Designing a minibinder against Neurospora crassa Tim8

The chemical problem at this site is a mixed surface, where aromatic and aliphatic side chains lie among acidic and polar ones along two helices and their connecting loop. A binder has to cover the greasy parts without stranding polar groups away from water. The target is the mitochondrial import inner membrane translocase subunit Tim8 from Neurospora crassa.

Target sequence: MDIPQADLDLLNEKDKNELRGFISNETQRQRVQGQTHALTDSCWKKCVTSPIKTNQLDKTEAVCMADCVERFLDVNLTIMAHVQKITRGGSK

Starting binder, 74 residues: MKKEEVLEALKFFKKKTKNPEIKKQLEKMINEVESMSDEEVEEKFKSNSSGNLLIILVVKVYFAFKKKKKLALN

Structure prediction before any mutation:
Amino acid sequence: MDIPQADLDLLNEKDKNELRGFISNETQRQRVQGQTHALTDSCWKKCVTSPIKTNQLDKTEAVCMADCVERFLDVNLTIMAHVQKITRGGSK
Amino acid sequence: MKKEEVLEALKFFKKKTKNPEIKKQLEKMINEVESMSDEEVEEKFKSNSSGNLLIILVVKVYFAFKKKKKLALN
């Protein structure tokens, strides 16, 4: 059965945790899809400026795309480290 | 997503990156994926539930870019 409130009350803690894990994973999956689309679109606009001749990346496009994604990774790693510093050490 | 495809994407970025810290992270990701079975890799990318979301994002962007270029050619 789907999910009447009475059935939820009968679930043990393990089953409740499994349900929470599923919902969290779906939220994360949607987030990754959104970030993927946004980053792809951003890097495409920056790096693909010439008419398309082949289905493979030429050297210039490959370097530009790698650099574009790398900057995104740098920003994400820096933001996470900074937030962690604020929550642990900076807040004291 | 196939294990071979995941490794193709990670090795692409490892070869092109000039940042040694990111290169180290990519090497770690490649070693982790190489130790997985094909089924483990597919499940990880199907669920997007990996603790390392950057692996999934990097690989998905790589193939989305190639797919978009293929579609633009046609």
């Amino acid at each position: 059965m789907d999910i009447p409130q009475a059935d939820l009350d009968l679930l043990n803690e393990k089953d409740k945790n499994e349900l929470r894990g599923f919902i969290s994973n779906e939220t994360q999956r949607q987030r990754v899809q959104g970030q993927t689309h946004a980053l792809t679109d951003s890097c495409w606009k920056k790096c693909v400026t010439s008419p398309i001749k082949t289905n493979q990346l030429d050297k210039t496009e490959a370097v530009c795309m790698a650099d574009c994604v790398e900057r995104f990774l740098d920003v994400n790693l820096t933001i996470m480290a900074h937030v962690q510093k604020i929550t642990r050490g900076g807040s004291k | 997503m196939k294990k071979e495809e995941v490794l193709e994407a990670l090795k692409f970025f490892k070869k092109k990156t000039k940042n040694p810290e990111i290169k180290k992270q990519l090497e770690k990701m490649i070693n982790e994926v190489e130790s997985m079975s094909d089924e483990e890799v597919e499940e990880k990318f199907k669920s997007n539930s990996s603790g390392n979301l950057l692996i999934i994002l990097v690989v998905k962007v790589y193939f989305a870019f190639k797919k978009k270029k293929k579609l633009a050619l046609n």

All structures and changes in binding here are predicted rather than measured. Each mutant is built on the best design so far, called the template, and compared with it. Mutated positions always belong to the binder, and target residues are labelled as such.

1. With F to A at position 12, S to A at 49 and V to N at 61, the complex is predicted to be less stable. In the template, F12 on helix 1 rests against target A62 and M65, V61 on helix 4 meets target T36 and L39, and loop residue S49 grazes target Q28. The mutant cannot be placed reliably. Removing a ring and putting an amide at a hydrophobic contact are both plausible causes.

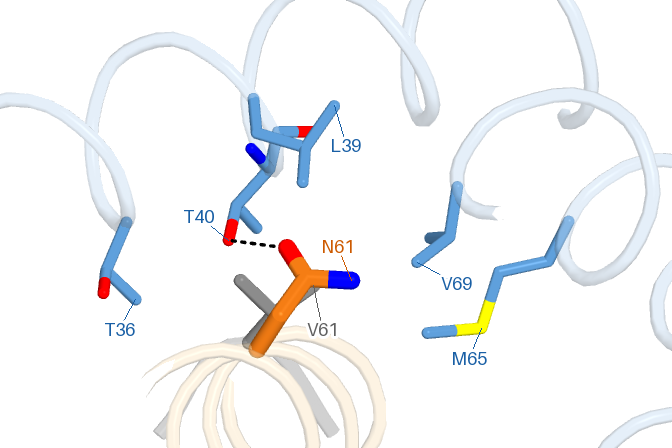
V to N at position 61, with the old side chain gray, the new one orange, and target T36, L39, T40, M65 and V69 blue. Only one of the repeated predictions is pictured each time, with dashes for its possible hydrogen bonds; some don't hold up in repeat predictions, and the text doesn't count them.

2. The mutant with N to S at position 48 and K to R at 68 is predicted to grip about as tightly as the template, which stays. Either loop residue at 48 touches target R29. On helix 4, arginine preserves lysine's salt bridge to target D41 and its contact with target W44, as one long cationic side chain often can for another.

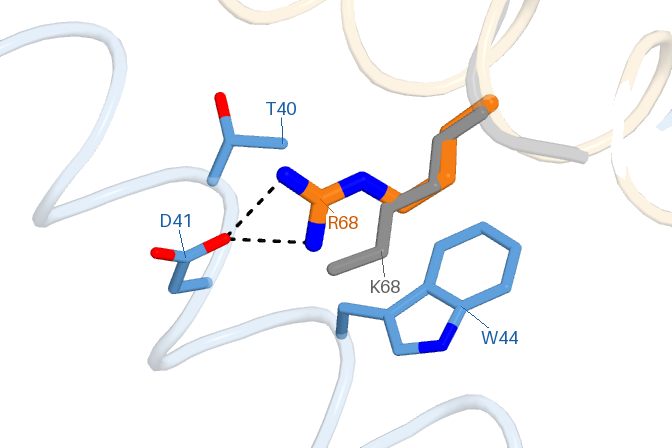
K to R at position 68, beside target T40, D41 and W44.

3. In the modelling, K to E at position 46, F to M at 65 and K to V at 68 appear to compromise binding. K46 on helix 3 only brushes target R29, but F65 on helix 4 nestles among target C43, W44, V48, L57 and M65. No dependable bound structure emerges. Methionine may fill that pocket less well than a ring, and valine cannot form the salt bridge to target D41.

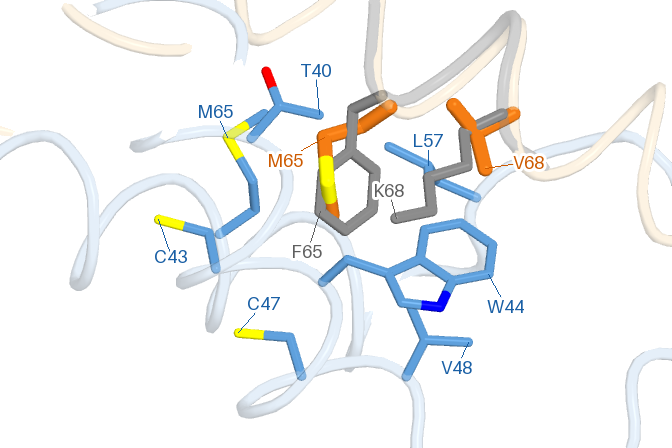
F to M at position 65 and K to V at 68, with target C43, W44, V48, L57 and M65.

4. If the binder acquires F to M at position 12, T to N at 17 and L to N at 57, the complex is expected to be less stable. M12 loses target M65 and hardly reaches target A62. Loop residue 17 still touches target E70 but loses its hydrogen bond. On helix 4, N57 stays against target F72 and hydrogen bonds to target T36, which perhaps fails to repay the lost nonpolar surface.

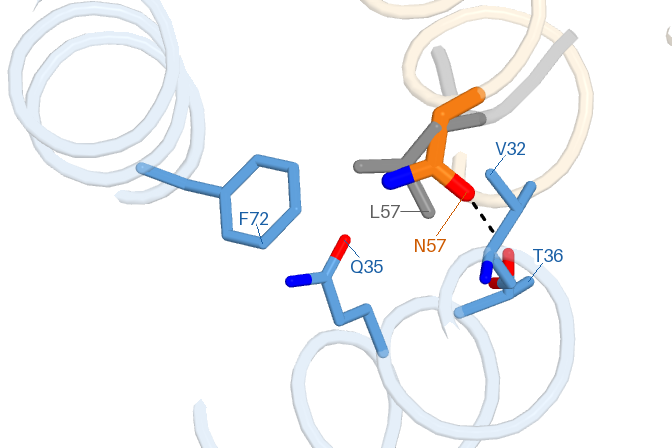
L to N at position 57, among target V32, Q35, T36 and F72.

5. The form carrying L to W at position 57, K to Y at 60 and L to W at 73 is modelled as holding the target about equally tightly. These helix 4 mutations add bulk: W57 and Y60 reach target V32, and W57 hydrogen bonds to target Q35. W73 covers the same target loop stretch as leucine, I52 through N55. The larger rings bring no net advantage and are not kept.

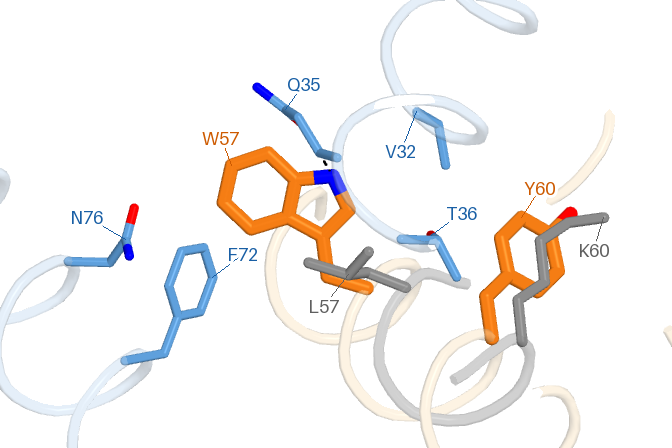
L to W at position 57 and K to Y at 60, near target V32, Q35, T36 and F72.

6. By prediction, S to Q at position 49, L to I at 57 and K to R at 68 boost binding. I57 exchanges target T36 for V32 while retaining target Q35 and F72, and nearby binder L54 gains target F72 and N76. Q49 just skims target N25, and R68 keeps lysine's partners. Since R68 also appears in neutral mutant 2, better seating around position 57 is a reasonable guess, though nothing isolates it. This becomes the template.

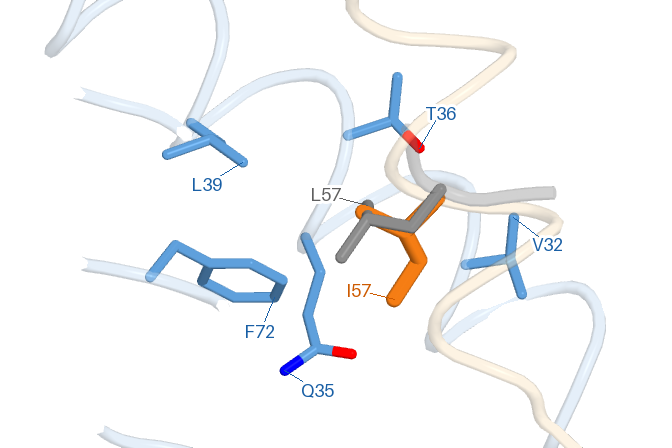
L to I at position 57, with target V32, Q35, T36, L39 and F72.

7. Given L to N at position 54 and K to L at 69, the computed complex is about as stable as before. Early in helix 4, N54 keeps target F72 and N76 but lets go of target L73 and L77. Further along, L69 gives up a salt bridge to target E61 while still lying against target W44, I52, N55, Q56 and L57. That bridge may be dispensable, or opposing effects may cancel. The template is unchanged.

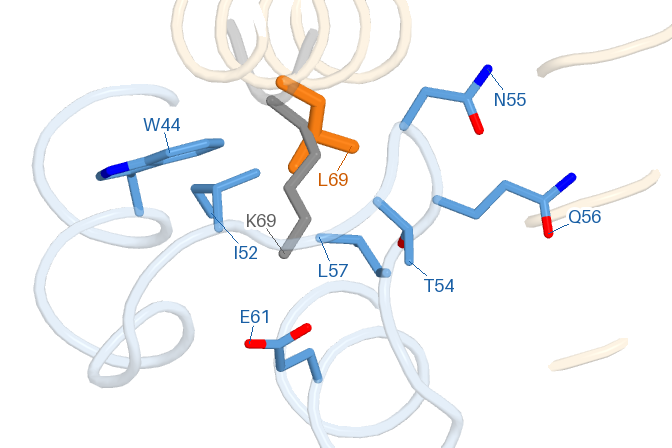
K to L at position 69, facing target W44, I52, L57 and E61.

8. The mutant with K to R at position 16 and K to L at 69 is predicted to grip more tightly. On helix 1, R16 adds target A62 to its contact with target A66. L69 again sits between target W44 and the target loop, where a nonpolar side chain may be cheaper to bury than lysine. L69 also appears in neutral mutant 7, so the credit belongs to the pair. Both are carried forward.

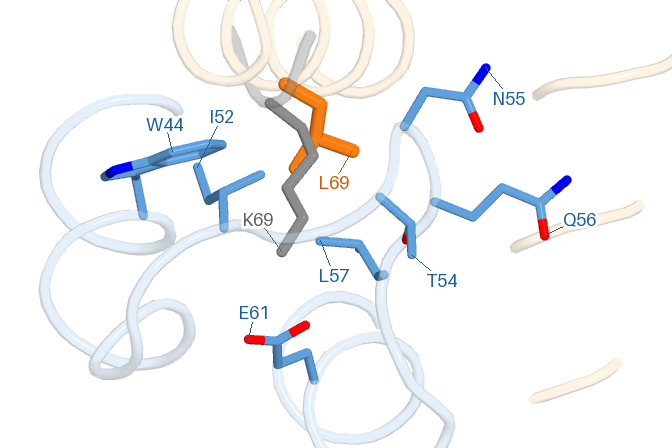
K to L at position 69, alongside target W44, I52, N55, Q56 and L57.

9. In the calculations, L to N at position 54 and A to H at 72 appear neutral. N54 loses target L77 but hydrogen bonds to target N76, possibly trading hydrophobic contact for a polar one. Near the end of helix 4, H72 touches target I52 just as alanine does in this template. Neither is kept.

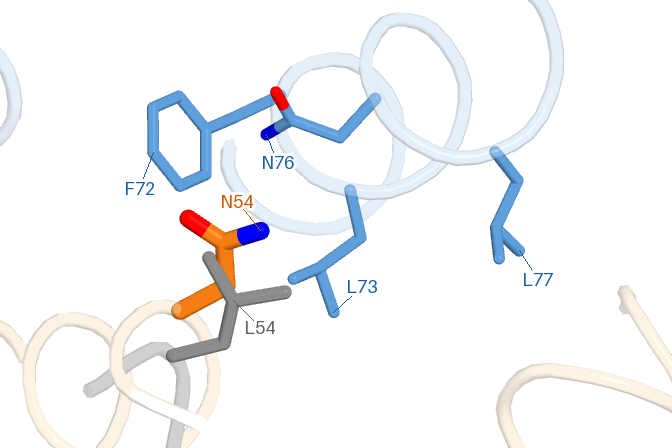
L to N at position 54, with target F72, L73, N76 and L77.

10. Assuming the binder acquires N to K at position 31, S to T at 47 and L to K at 71, predicted stability of the complex stays about level. These positions lie on helices 2, 3 and 4, and none touches the target consistently before or after, which probably explains the indifference. The template stays.

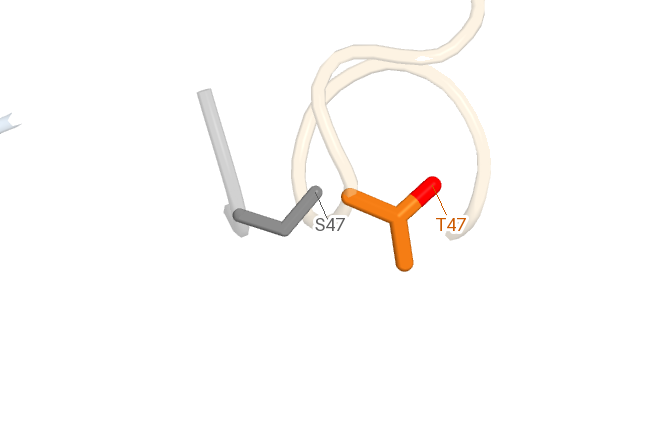
S to T at position 47, with no target residue near enough to draw.

11. The form with N to R at position 19, V to A at 58 and A to H at 72 is expected to hold the target less tightly. Loop residue R19 retains the backbone hydrogen bond to target E70 and adds a salt bridge to target D74, while H72 stays on target I52. On helix 4, A58 keeps target L73 but loses target V69. A gap there could cost binding, although the other mutations may contribute.

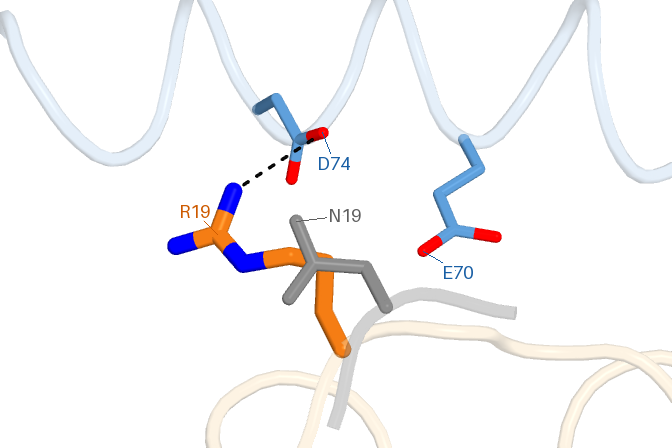
N to R at position 19, near target E70 and D74.

12. As modelled, E to I at position 21 and L to N at 54 appear neutral. Position 21 on helix 2 has no lasting target contact either way. N54 now hydrogen bonds to target R31 and retains only target L73 among leucine's partners. Asparagine has been tolerated in three combinations with shifting contacts, suggesting an adaptable spot, but the template keeps leucine.

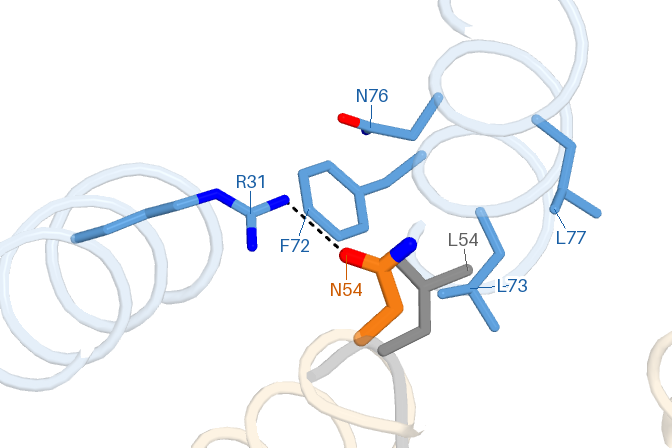
L to N at position 54, with target R31, F72, L73, N76 and L77.

13. With T to A at position 17, Q to M at 25 and N to D at 52, the complex is predicted to be more stable. A17 surrenders the hydrogen bond to target E70, and loop position 52 stays out of regular contact. On helix 2, M25 spans target L73 and L77, where glutamine reaches only the latter, and binder L54 gains target M80. Flexible, nonpolar methionine suits those leucines and may explain the gain, but it is not tested alone. All three enter the template.

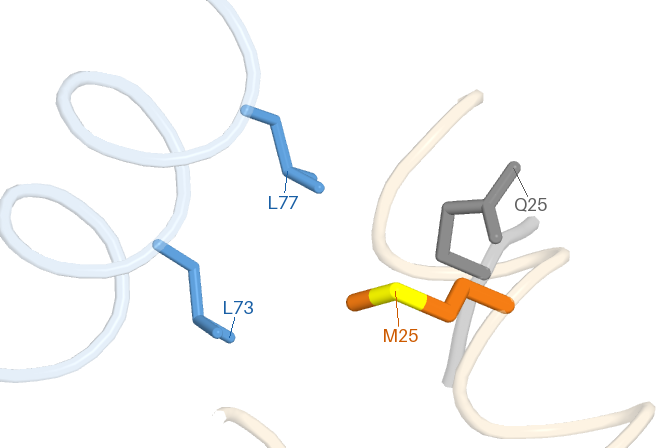
Q to M at position 25, beside target L73 and L77.

14. The mutant bearing L to T at position 54, A to V at 72 and L to V at 73 has a weaker predicted grip. T54 only grazes target F72, L73 and N76, and loses target L77 and M80. V72 keeps target I52, while V73 loses target I52 and K53. Short, beta-branched side chains probably lack the reach at 54 and 73, and they also favor a helix less than leucine does.

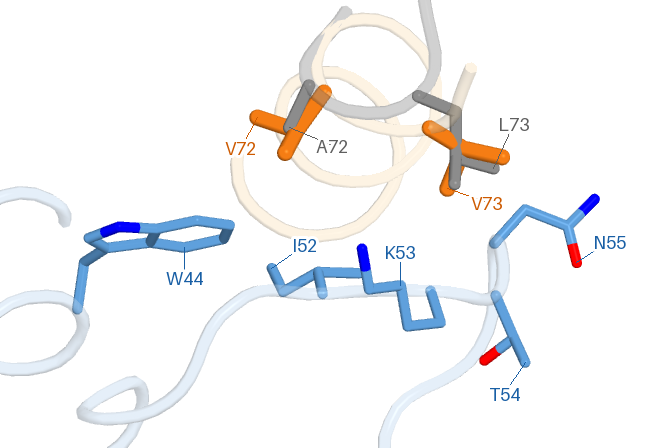
L to V at position 73 and A to V at 72, with target W44 and I52 through N55.

15. Computationally, K to E at position 28, N to S at 48 and A to H at 72 appear to make little difference. Position 28 on helix 2 remains off the interface. S48 preserves a hydrogen bond to target Q28, presumably because it runs through the backbone. H72 adds target W44, but binder L54 loses target M80, and the template stands.

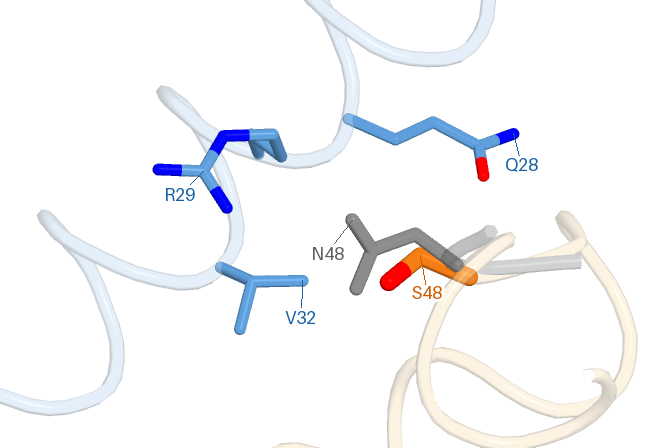
N to S at position 48, near target Q28, R29 and V32.

16. If the binder takes A to T at position 17, N to D at 48 and L to K at 69, the modelled complex is less stable. T17 recovers its hydrogen bond to target E70, and K69 its bonds to target E61 and the target Q56 backbone. However, K69 loses target L57, and D48 loses the backbone hydrogen bond to target Q28. The restored polar bonds may not cover these losses and the cost of shedding water.

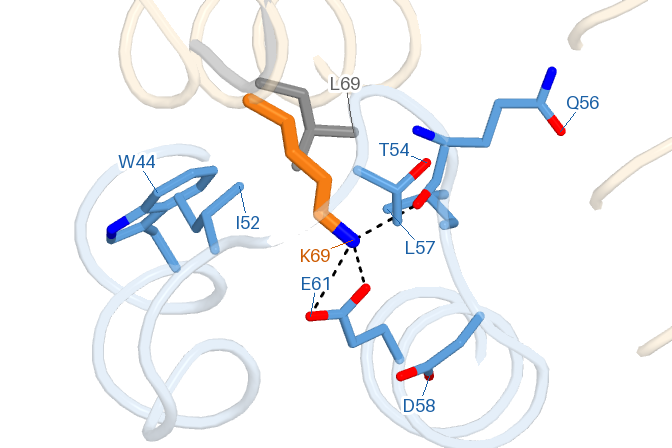
L to K at position 69, with target W44, Q56, L57 and E61.

17. In the predictions, N to R at position 19 and A to H at 72 appear to weaken binding. R19 replaces a hydrogen bond to target D74 with a salt bridge, H72 remains on target I52, and binder K60 loses target V32 and T36. H72 occurs in two neutral mutants, whereas both R19 mutants fare worse, so arginine is the likelier cause. Its own contacts do not explain why.

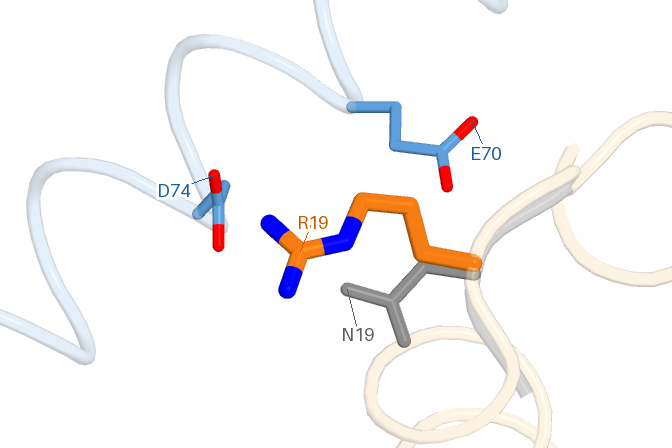
N to R at position 19, alongside target E70 and D74.

The best design overall is mutant 13: MKKEEVLEALKFFKKRAKNPEIKKMLEKMINEVESMSDEEVEEKFKSNQSGDLLIIIVVKVYFAFKKRLKLALN

It differs from the start by R16, A17, M25, Q49, D52, I57, R68 and L69. Its predicted binding is far better than the starting binder's, with moderate confidence in the modelled interface.

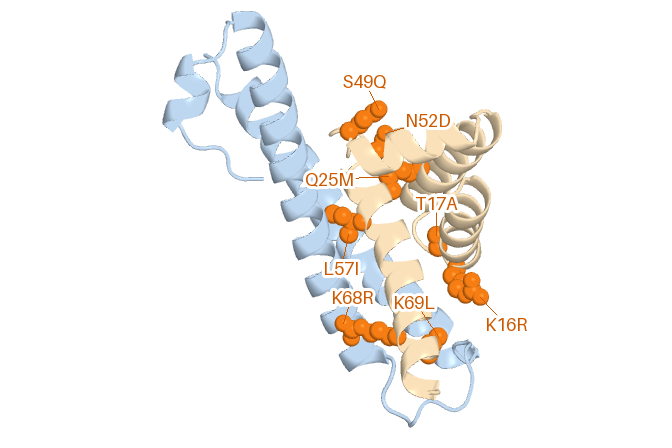
The final complex, with the target pale blue, the binder pale orange and side chains that differ from the start as orange spheres.

For this target, the predictions favor a long hydrophobic face on binder helix 4. That means aliphatic side chains at 54, 57, 58 and 61 against the target helices, phenylalanine at 65 in the pocket by target W44, and leucines at 69 and 73 along the target loop. Phenylalanines at 12 and 13 cover target M65, and methionine at 25 lies over target L73 and L77. Around that core, the favored designs keep a cation at 68 for target D41, arginine at 16 over target A62 and A66, and asparagine at 19 beside target E70 and D74.

Because the mutations come in groups, the cautions about single positions are inferences. The predictions disfavor combinations that remove the rings at 12 or 65, put asparagine at 57 or 61, shorten 58 or 73, or introduce threonine at 54 or arginine at 19. Asparagine at 54 and larger rings at 57, 60 and 73 are tolerated without evident gain. Overall, they favor well-fitted nonpolar contact over extra hydrogen bonds and salt bridges.